The target is FlgB, a rod protein of the bacterial flagellar basal body, here from Eubacteriales. Its binding site runs mostly along helices and mixes aromatic and aliphatic side chains with polar and acidic ones.

Target sequence: MFFDSKTLNALEAGVSATWQQQQLHLQNMANVSTPGYKAKSMVFEEVLAGTKPTGTYKAEIVERTDTQVRADGNNVDSDVESMELYKAYVQYSMLMDKVSGEFKNYQTVLNSSIK

Starting design, a 69-residue minibinder: SAEILRPILEKQQKYIDKLRPWVAFLEEQAAAGGGEADPLRRRFERRLKSSEEQYAELEKIFEKIERRQ

The predicted pose of the binder on its target:
């Protein structure tokens, strides 16, 4: 009657990663005026078994290179960082909603089995 | 801007508010002899604690961004 611990593990890993992603973009935004600061982002790449997708992803933190570097060396673009923050927030929210759904299913099964 | 940060804070608070009764439910199941409920309770209790810490971090960063804007 217990929801799959592998599912919970995957959901918690995703929640943690998308939370870290939100913090990363918030840190970039907080450093929009810091001379020499380079914005960082988290990318997720699917792990392959040979040429086949595994459905498992790894996270890497990379320096952003697709924005203009200003005279002080800073490359933070507030509009870009706000959009990336929003995307990370949406992903985090979807994963937390899935955790909520799994917990509700667990409660329902337990309550039904008491009969 | 404040328009994007406010919803993020509100959503985090909403999850904190969900996690508390879930931990309480699992405590009750563990006390009733549900052997697998206590490991889950510990996991969700850690999630609750980290979510509260994350909220405090969000508030600090939000204030810094607003002052620099």
């Amino acid at each position: 009657m217990f929801f799959d611990s592998k599912t919970l593990n995957a959901l918690e890993a995703g929640v943690s990663a998308t939370w870290q992603q939100q913090q990363l973009h918030l840190q970039n935004m907080a450093n929009v005026s810091t001379p020499g600061y380079k914005a960082k982002s988290m990318v997720f790449e699917e792990v392959l078994a040979g040429t086949k997708p595994t459905g498992t992803y790894k996270a890497e933190i990379v320096e952003r290179t697709d924005t203009q570097v200003r005279a002080d060396g800073n490359n933070v673009d507030s509009d870009v960082e706000s959009m990336e923050l929003y995307k990370a927030y949406v992903q985090y929210s979807m994963l937390m909603d899935k955790v909520s759904g799994e917990f509700k299913n667990y409660q329902t099964v337990l309550n039904s089995s008491i009969k | 801007s404040a328009e994007i940060l406010r919803p993020i804070l509100e959503k985090q608070q909403k999850y904190i508010d969900k996690l508390r009764p879930w931990v309480a439910f699992l405590e009750e199941q563990a006390a009733a002899g549900g052997g697998e409920a206590d490991p889950l309770r510990r996991r969700f209790e850690r999630r609750l604690k980290s979510s509260e810490e994350q909220y405090a971090e969000l508030e600090k960063i939000f204030e810094k961004i607003e002052r620099r804007q």

All structures and changes in binding come from computation, and none has been checked by experiment. Each variant carries swaps in the binder and is compared with the template, the best design so far, which is replaced only when a variant improves on it.

Problem: Binder Glu57, in helix 2, hydrogen-bonds to target Gln23. Is the E57N variant expected to keep, gain or lose binding?

Solution: It is expected to keep it, and the template stays. The shorter Asn57 only grazes target Gln23, which suggests that the hydrogen bond contributes little.

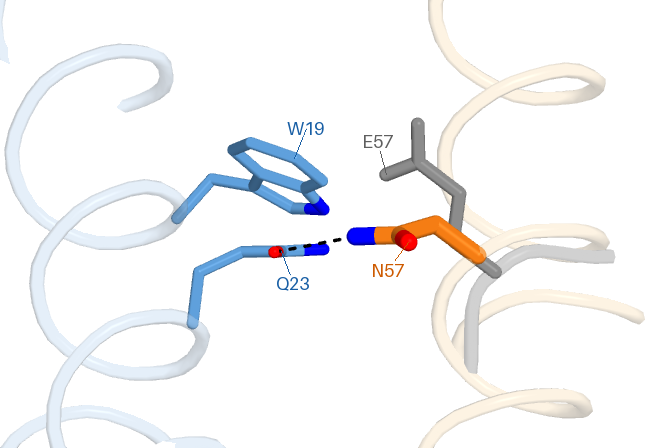
E57N beside target Trp19 and Gln23, with the old side chain gray, the new one orange and target residues blue. The close-ups each come from a single predicted structure, whose polar contacts are dashed; the text follows the consensus of the predictions, so the two can differ.

Problem: Binder Phe25, in helix 1, lies against target Phe103, Tyr106, Gln107 and Leu110, while binder Gln54, in helix 2, meets target Trp19. What do F25L and Q54Y together do to binding?

Solution: They are predicted to weaken it. No reliable bound structure emerges. Leucine may cover the aromatic patch less well, or tyrosine may crowd target Trp19, but the effects cannot be separated.

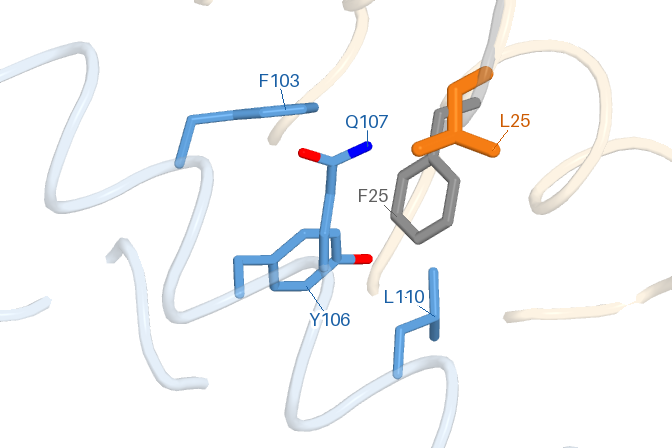
F25L with target Phe103, Tyr106, Gln107 and Leu110.

Problem: Binder Trp22, in helix 1, rests on target Val99, Ser100 and Phe103. Does the W22L variant bind more tightly than the template?

Solution: No, predicted binding is weaker. The placement of Leu22 is uncertain, but it probably lacks the reach to span the surface that tryptophan covers.

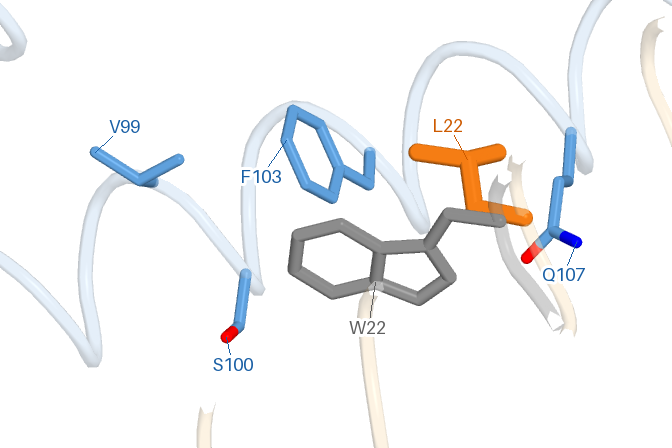
W22L with target Val99, Ser100, Phe103 and Gln107.

Problem: Binder Ile4, early in helix 1, touches target Leu85 and Tyr86. Were the binder to carry I4D, how would it fare?

Solution: It is modelled as on par with the template, which stays. Asp4 makes no lasting target contact, and binder Lys11 loses its contact with target Ser93 and its salt bridge to target Asp97. The contacts do not explain why these losses cost so little.

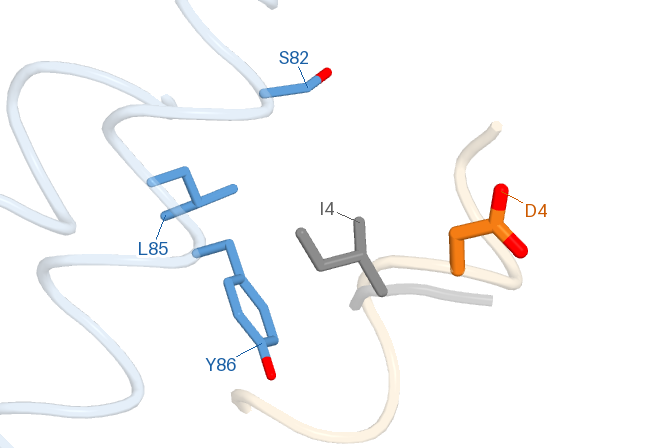
I4D with target Ser82, Leu85 and Tyr86.

Problem: In helix 2, binder Arg43 touches target Leu8, hydrogen-bonds to Asn9 and forms a salt bridge with Glu12. Binder Arg68 only brushes target Ala30 and Thr34. How does a variant with R43H and R68M compare with the template?

Solution: It is computed to bind more weakly, and its position on the target is unresolved. Histidine is short and mostly neutral, so a lost salt bridge is a plausible cause, though R68M may contribute.

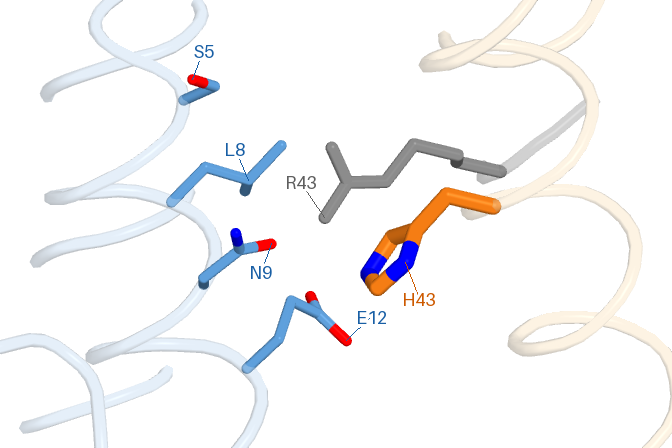
R43H with target Ser5, Leu8, Asn9 and Glu12.

Problem: Binder Ile8, in helix 1, sits against target Leu85 and Tyr89. Is the binder worse after I8M?

Solution: Yes, it is predicted to bind worse. The new contacts cannot be assigned. Methionine is also hydrophobic, so the compact, branched shape of isoleucine may be what suits this spot.

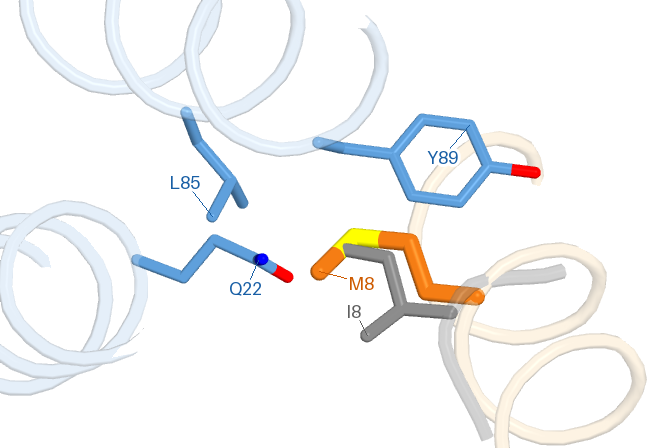
I8M with target Gln22, Leu85 and Tyr89.

Problem: Late in helix 1, binder Leu26 contacts target Phe103 and Tyr106, and binder Gln29 contacts target Leu110. With L26Y and Q29W, is the variant expected to keep, gain or lose binding?

Solution: A large loss is expected, with no dependable bound arrangement. Both swaps add bulky rings, and either could overfill this end of the interface.

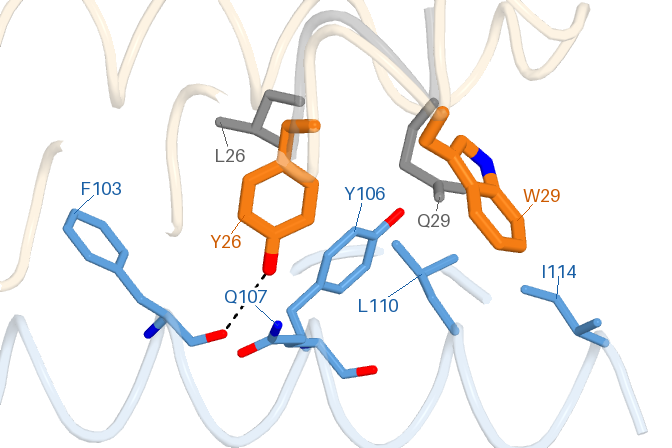
L26Y and Q29W with target Phe103, Tyr106, Gln107, Leu110 and Ile114.

Problem: Binder Ile8 meets target Leu85 and Tyr89, and binder Leu26 meets target Phe103 and Tyr106. What do I8V and L26F do to binding?

Solution: They greatly weaken predicted binding and leave the geometry in doubt. Valine may leave a gap, while phenylalanine may crowd the target's rings. Both variants with an aromatic residue at binder position 26 fare badly, but neither isolates that swap.

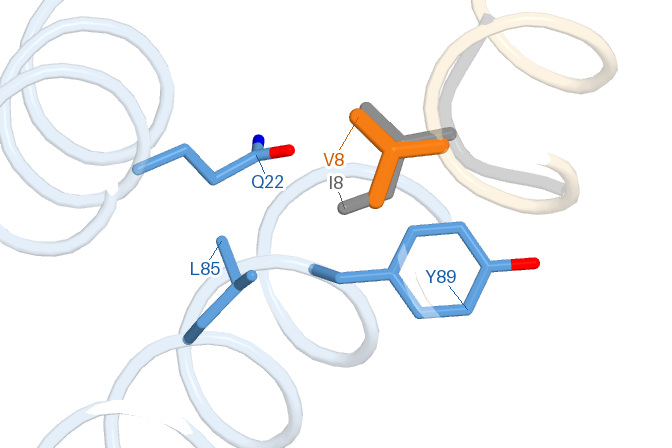
I8V with target Gln22, Leu85 and Tyr89.

Problem: Binder Leu58, in helix 2, leans on target Trp19, and binder Ile8 on target Leu85 and Tyr89. Does a variant with I8N and L58Y bind more tightly than the template?

Solution: No, computed binding is far weaker, and the model offers no trustworthy contacts. Burying a polar asparagine against hydrophobic neighbors is probably costly, and tyrosine may be too large beside target Trp19.

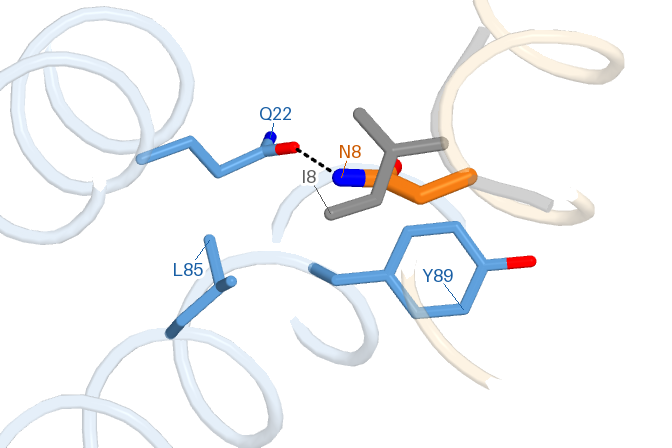
I8N with target Gln22, Leu85 and Tyr89.

Problem: Binder Tyr15, midway along helix 1, touches target Met96. How would the binder fare with Y15I?

Solution: It is predicted to fare far better, and this variant becomes the template. Ile15 keeps the contact with target Met96 and adds target Tyr92. A smaller, wholly nonpolar side chain seems to nest more closely against this hydrophobic surface.

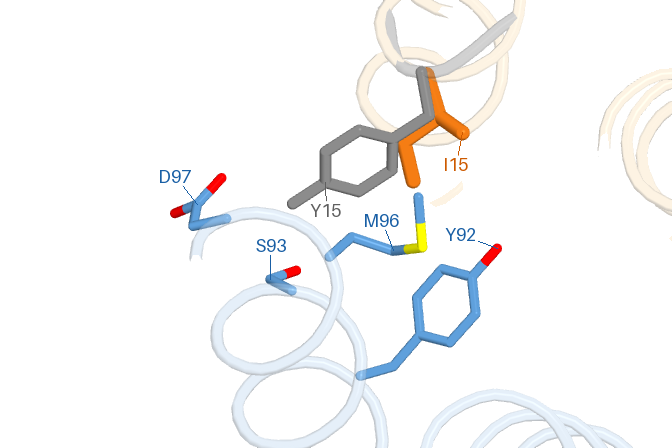
Y15I with target Tyr92, Ser93, Met96 and Asp97.

Problem: Binder Arg43 engages target Leu8, Asn9 and Glu12, and binder Arg47, a turn along helix 2, hydrogen-bonds to target Ser16. How does binding with R43H and R47D compare with the template's?

Solution: It is modelled as much weaker, without a well-defined complex. The swaps remove positive charge and add negative charge near target Glu12, which may turn attraction into repulsion.

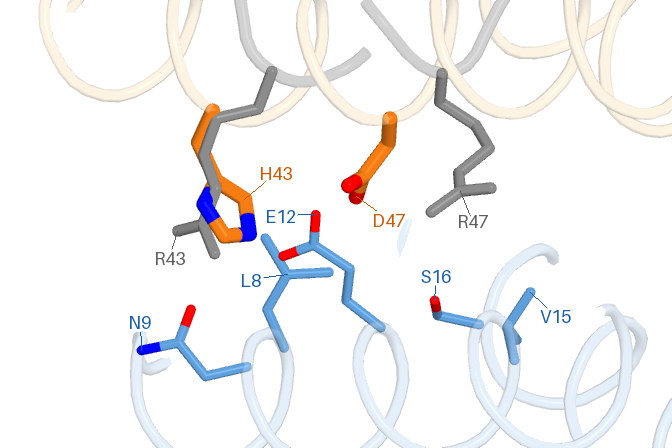
R43H and R47D with target Leu8, Asn9, Glu12, Val15 and Ser16.

Problem: Binder Gln12, in helix 1, hydrogen-bonds to target Tyr92, while binder Glu57 now only skims target Trp19 and Gln23. Is the binder worse after Q12F and E57I?

Solution: Yes, it is predicted to be far worse, and neither new side chain can be placed with assurance. Phenylalanine adds bulk and cannot keep the hydrogen bond. That makes it a suspect, although tolerance of asparagine at binder position 57 does not clear isoleucine.

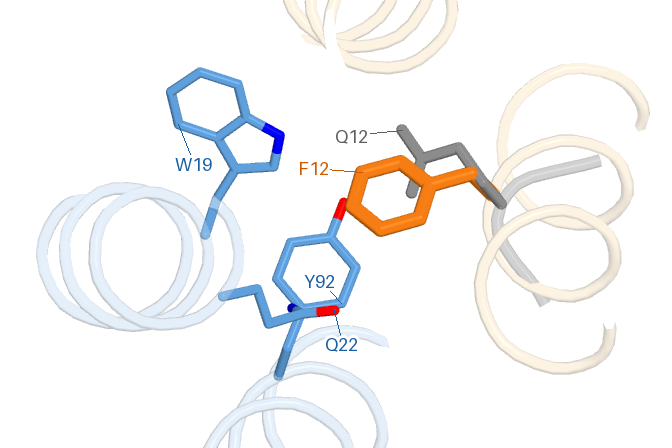
Q12F with target Trp19, Gln22 and Tyr92.

Problem: Binder Gln54 and Leu58, a turn apart in helix 2, both contact target Trp19. Should Q54L with L58T keep, gain or lose binding?

Solution: A gain is predicted, and both swaps join Y15I in the template. Leu54 fits against target Trp19, Gln22, Gln23 and Tyr92, while Thr58 meets target Leu26. Elsewhere, binder Ile4 picks up target Ser82, binder Leu19 reaches target Met96, and binder Ser50 gains a backbone hydrogen bond to target Trp19. Binder Gln12, Ile61 and Ile65 lose their links to target Tyr92, Gln27 and Met29, respectively. Leucine may fill the space between the target's rings while the smaller threonine makes room, but the credit belongs to the pair.

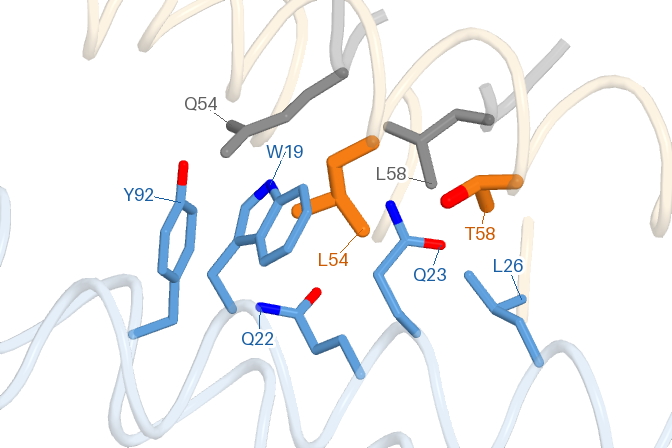
Q54L and L58T with target Trp19, Gln22, Gln23, Leu26 and Tyr92.

Problem: Binder Ile4 now touches target Ser82, and binder Ser51, in helix 2, hydrogen-bonds to target Tyr92. What do I4N and S51L do to binding?

Solution: They sharply weaken computed binding, and the binder finds no clear seat. Since position 4 tolerates aspartate in an earlier template, S51L is the likelier cause: it replaces a small hydrogen-bonding group with hydrocarbon bulk.

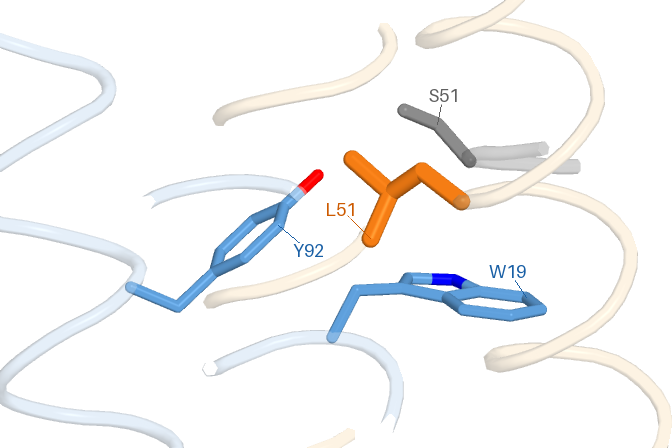
S51L with target Trp19 and Tyr92.

Problem: Binder Ser50, in helix 2, lies against target Trp19 and makes a backbone hydrogen bond to it. Does the S50A variant bind more tightly?

Solution: No, predicted binding is essentially unchanged, and serine stays. Ala50 preserves both interactions, so the side-chain hydroxyl appears dispensable.

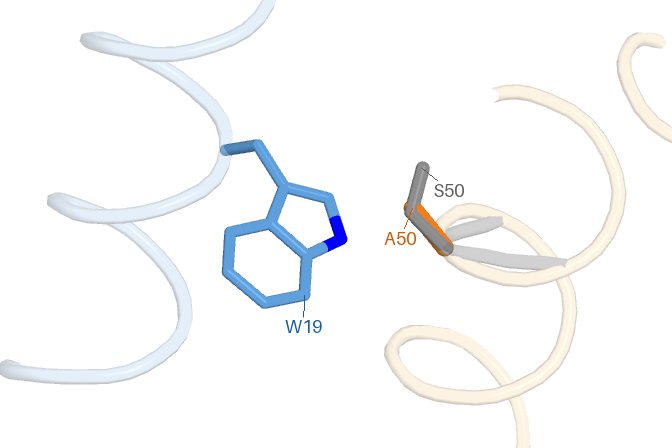
S50A with target Trp19.

Problem: Binder Ile15 nestles against target Tyr92 and Met96. Were the template to carry I15Y, how would it fare?

Solution: It is expected to fare far worse. Tyr15 touches target Ser93 and Met96 and hydrogen-bonds to Asp97 and the Ser93 backbone, but gives up Tyr92. Binder Lys11 also stops packing against target Ser93. The new hydrogen bonds, which must compete with water, apparently cannot repay the lost nonpolar fit.

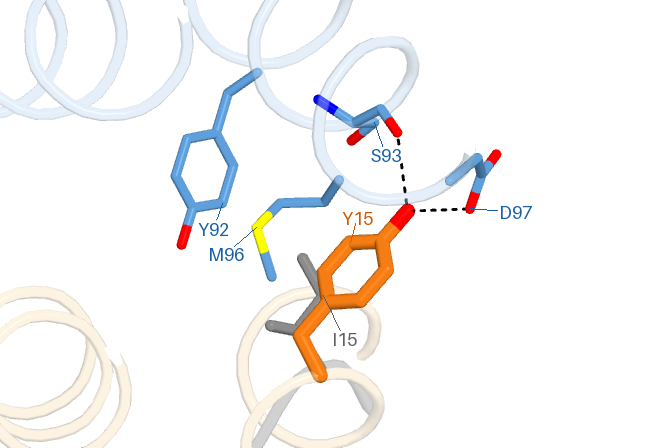
I15Y with target Tyr92, Ser93, Met96 and Asp97.

Problem: Binder Trp22 covers target Val99, Ser100 and Phe103, and binder Phe25 covers target Phe103, Tyr106, Gln107 and Leu110. How does a variant with W22R and F25W compare with the template?

Solution: It is modelled to bind about as well, and neither swap is kept. Trp25 retains the partners of Phe25. Arg22 lies along target Ser100 and Phe103 and hydrogen-bonds to Ser100, but comes near the like charge of target Lys104. Binder Arg43 gains packing with target Glu12, while binder Arg47 lets go of target Val15 and Ser16. Arginine may supply reach that leucine lacks, or Trp25 may offset a loss.

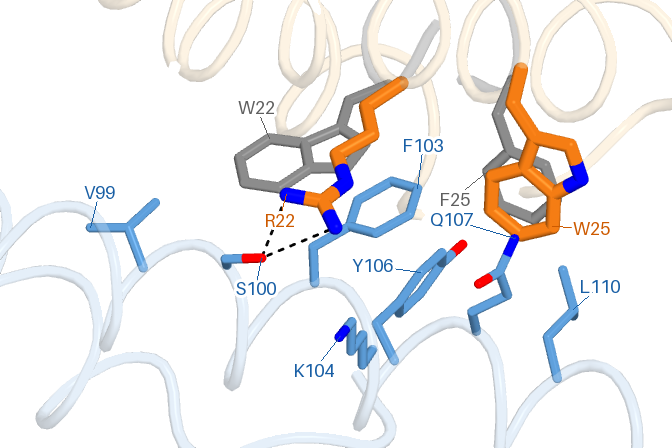
W22R and F25W with target Val99, Ser100, Phe103, Lys104, Tyr106, Gln107 and Leu110.

The best design overall carries Y15I, Q54L and L58T. It is predicted to bind far better than the starting design, and its interface is modelled with confidence.

Final sequence: SAEILRPILEKQQKIIDKLRPWVAFLEEQAAAGGGEADPLRRRFERRLKSSEELYAETEKIFEKIERRQ

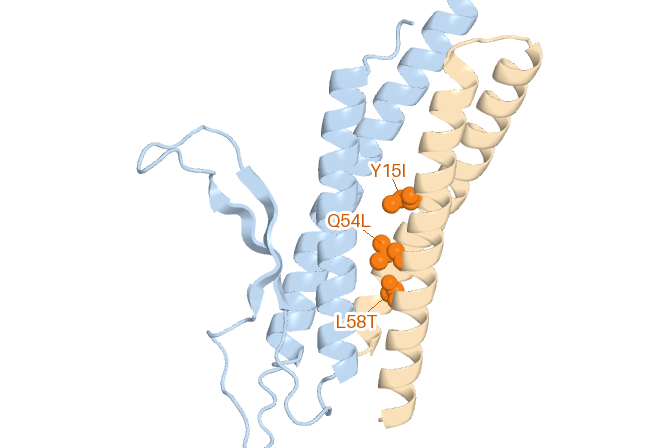
The final complex, with the target pale blue, the binder pale orange and side chains that differ from the start as orange spheres.

The predictions favor medium-sized aliphatic side chains at the center of the interface. The clearest case is binder Ile15 against target Tyr92 and Met96, where tyrosine does far worse even when it makes hydrogen bonds. Binder Leu54, against target Trp19 and Tyr92, is favored in combination with Thr58.

Around that center, they favor keeping binder Ile8 against target Leu85 and Tyr89, and a large side chain at binder position 22 against target Phe103. Paired swaps suggest, less firmly, that the binder needs an aromatic ring at 25, leucine at 26, a small hydrogen-bonding residue at 51, and arginines at 43 and 47 facing target Glu12 and Ser16. Binder positions 4, 50 and 57 each tolerate the swap tried there alone.

On the same predictions, a design should avoid methionine at binder position 8, tyrosine at 15 and leucine at 22. It should probably also avoid aromatic bulk at 12, 26, 29, 54 and 58, and negative charge at 47.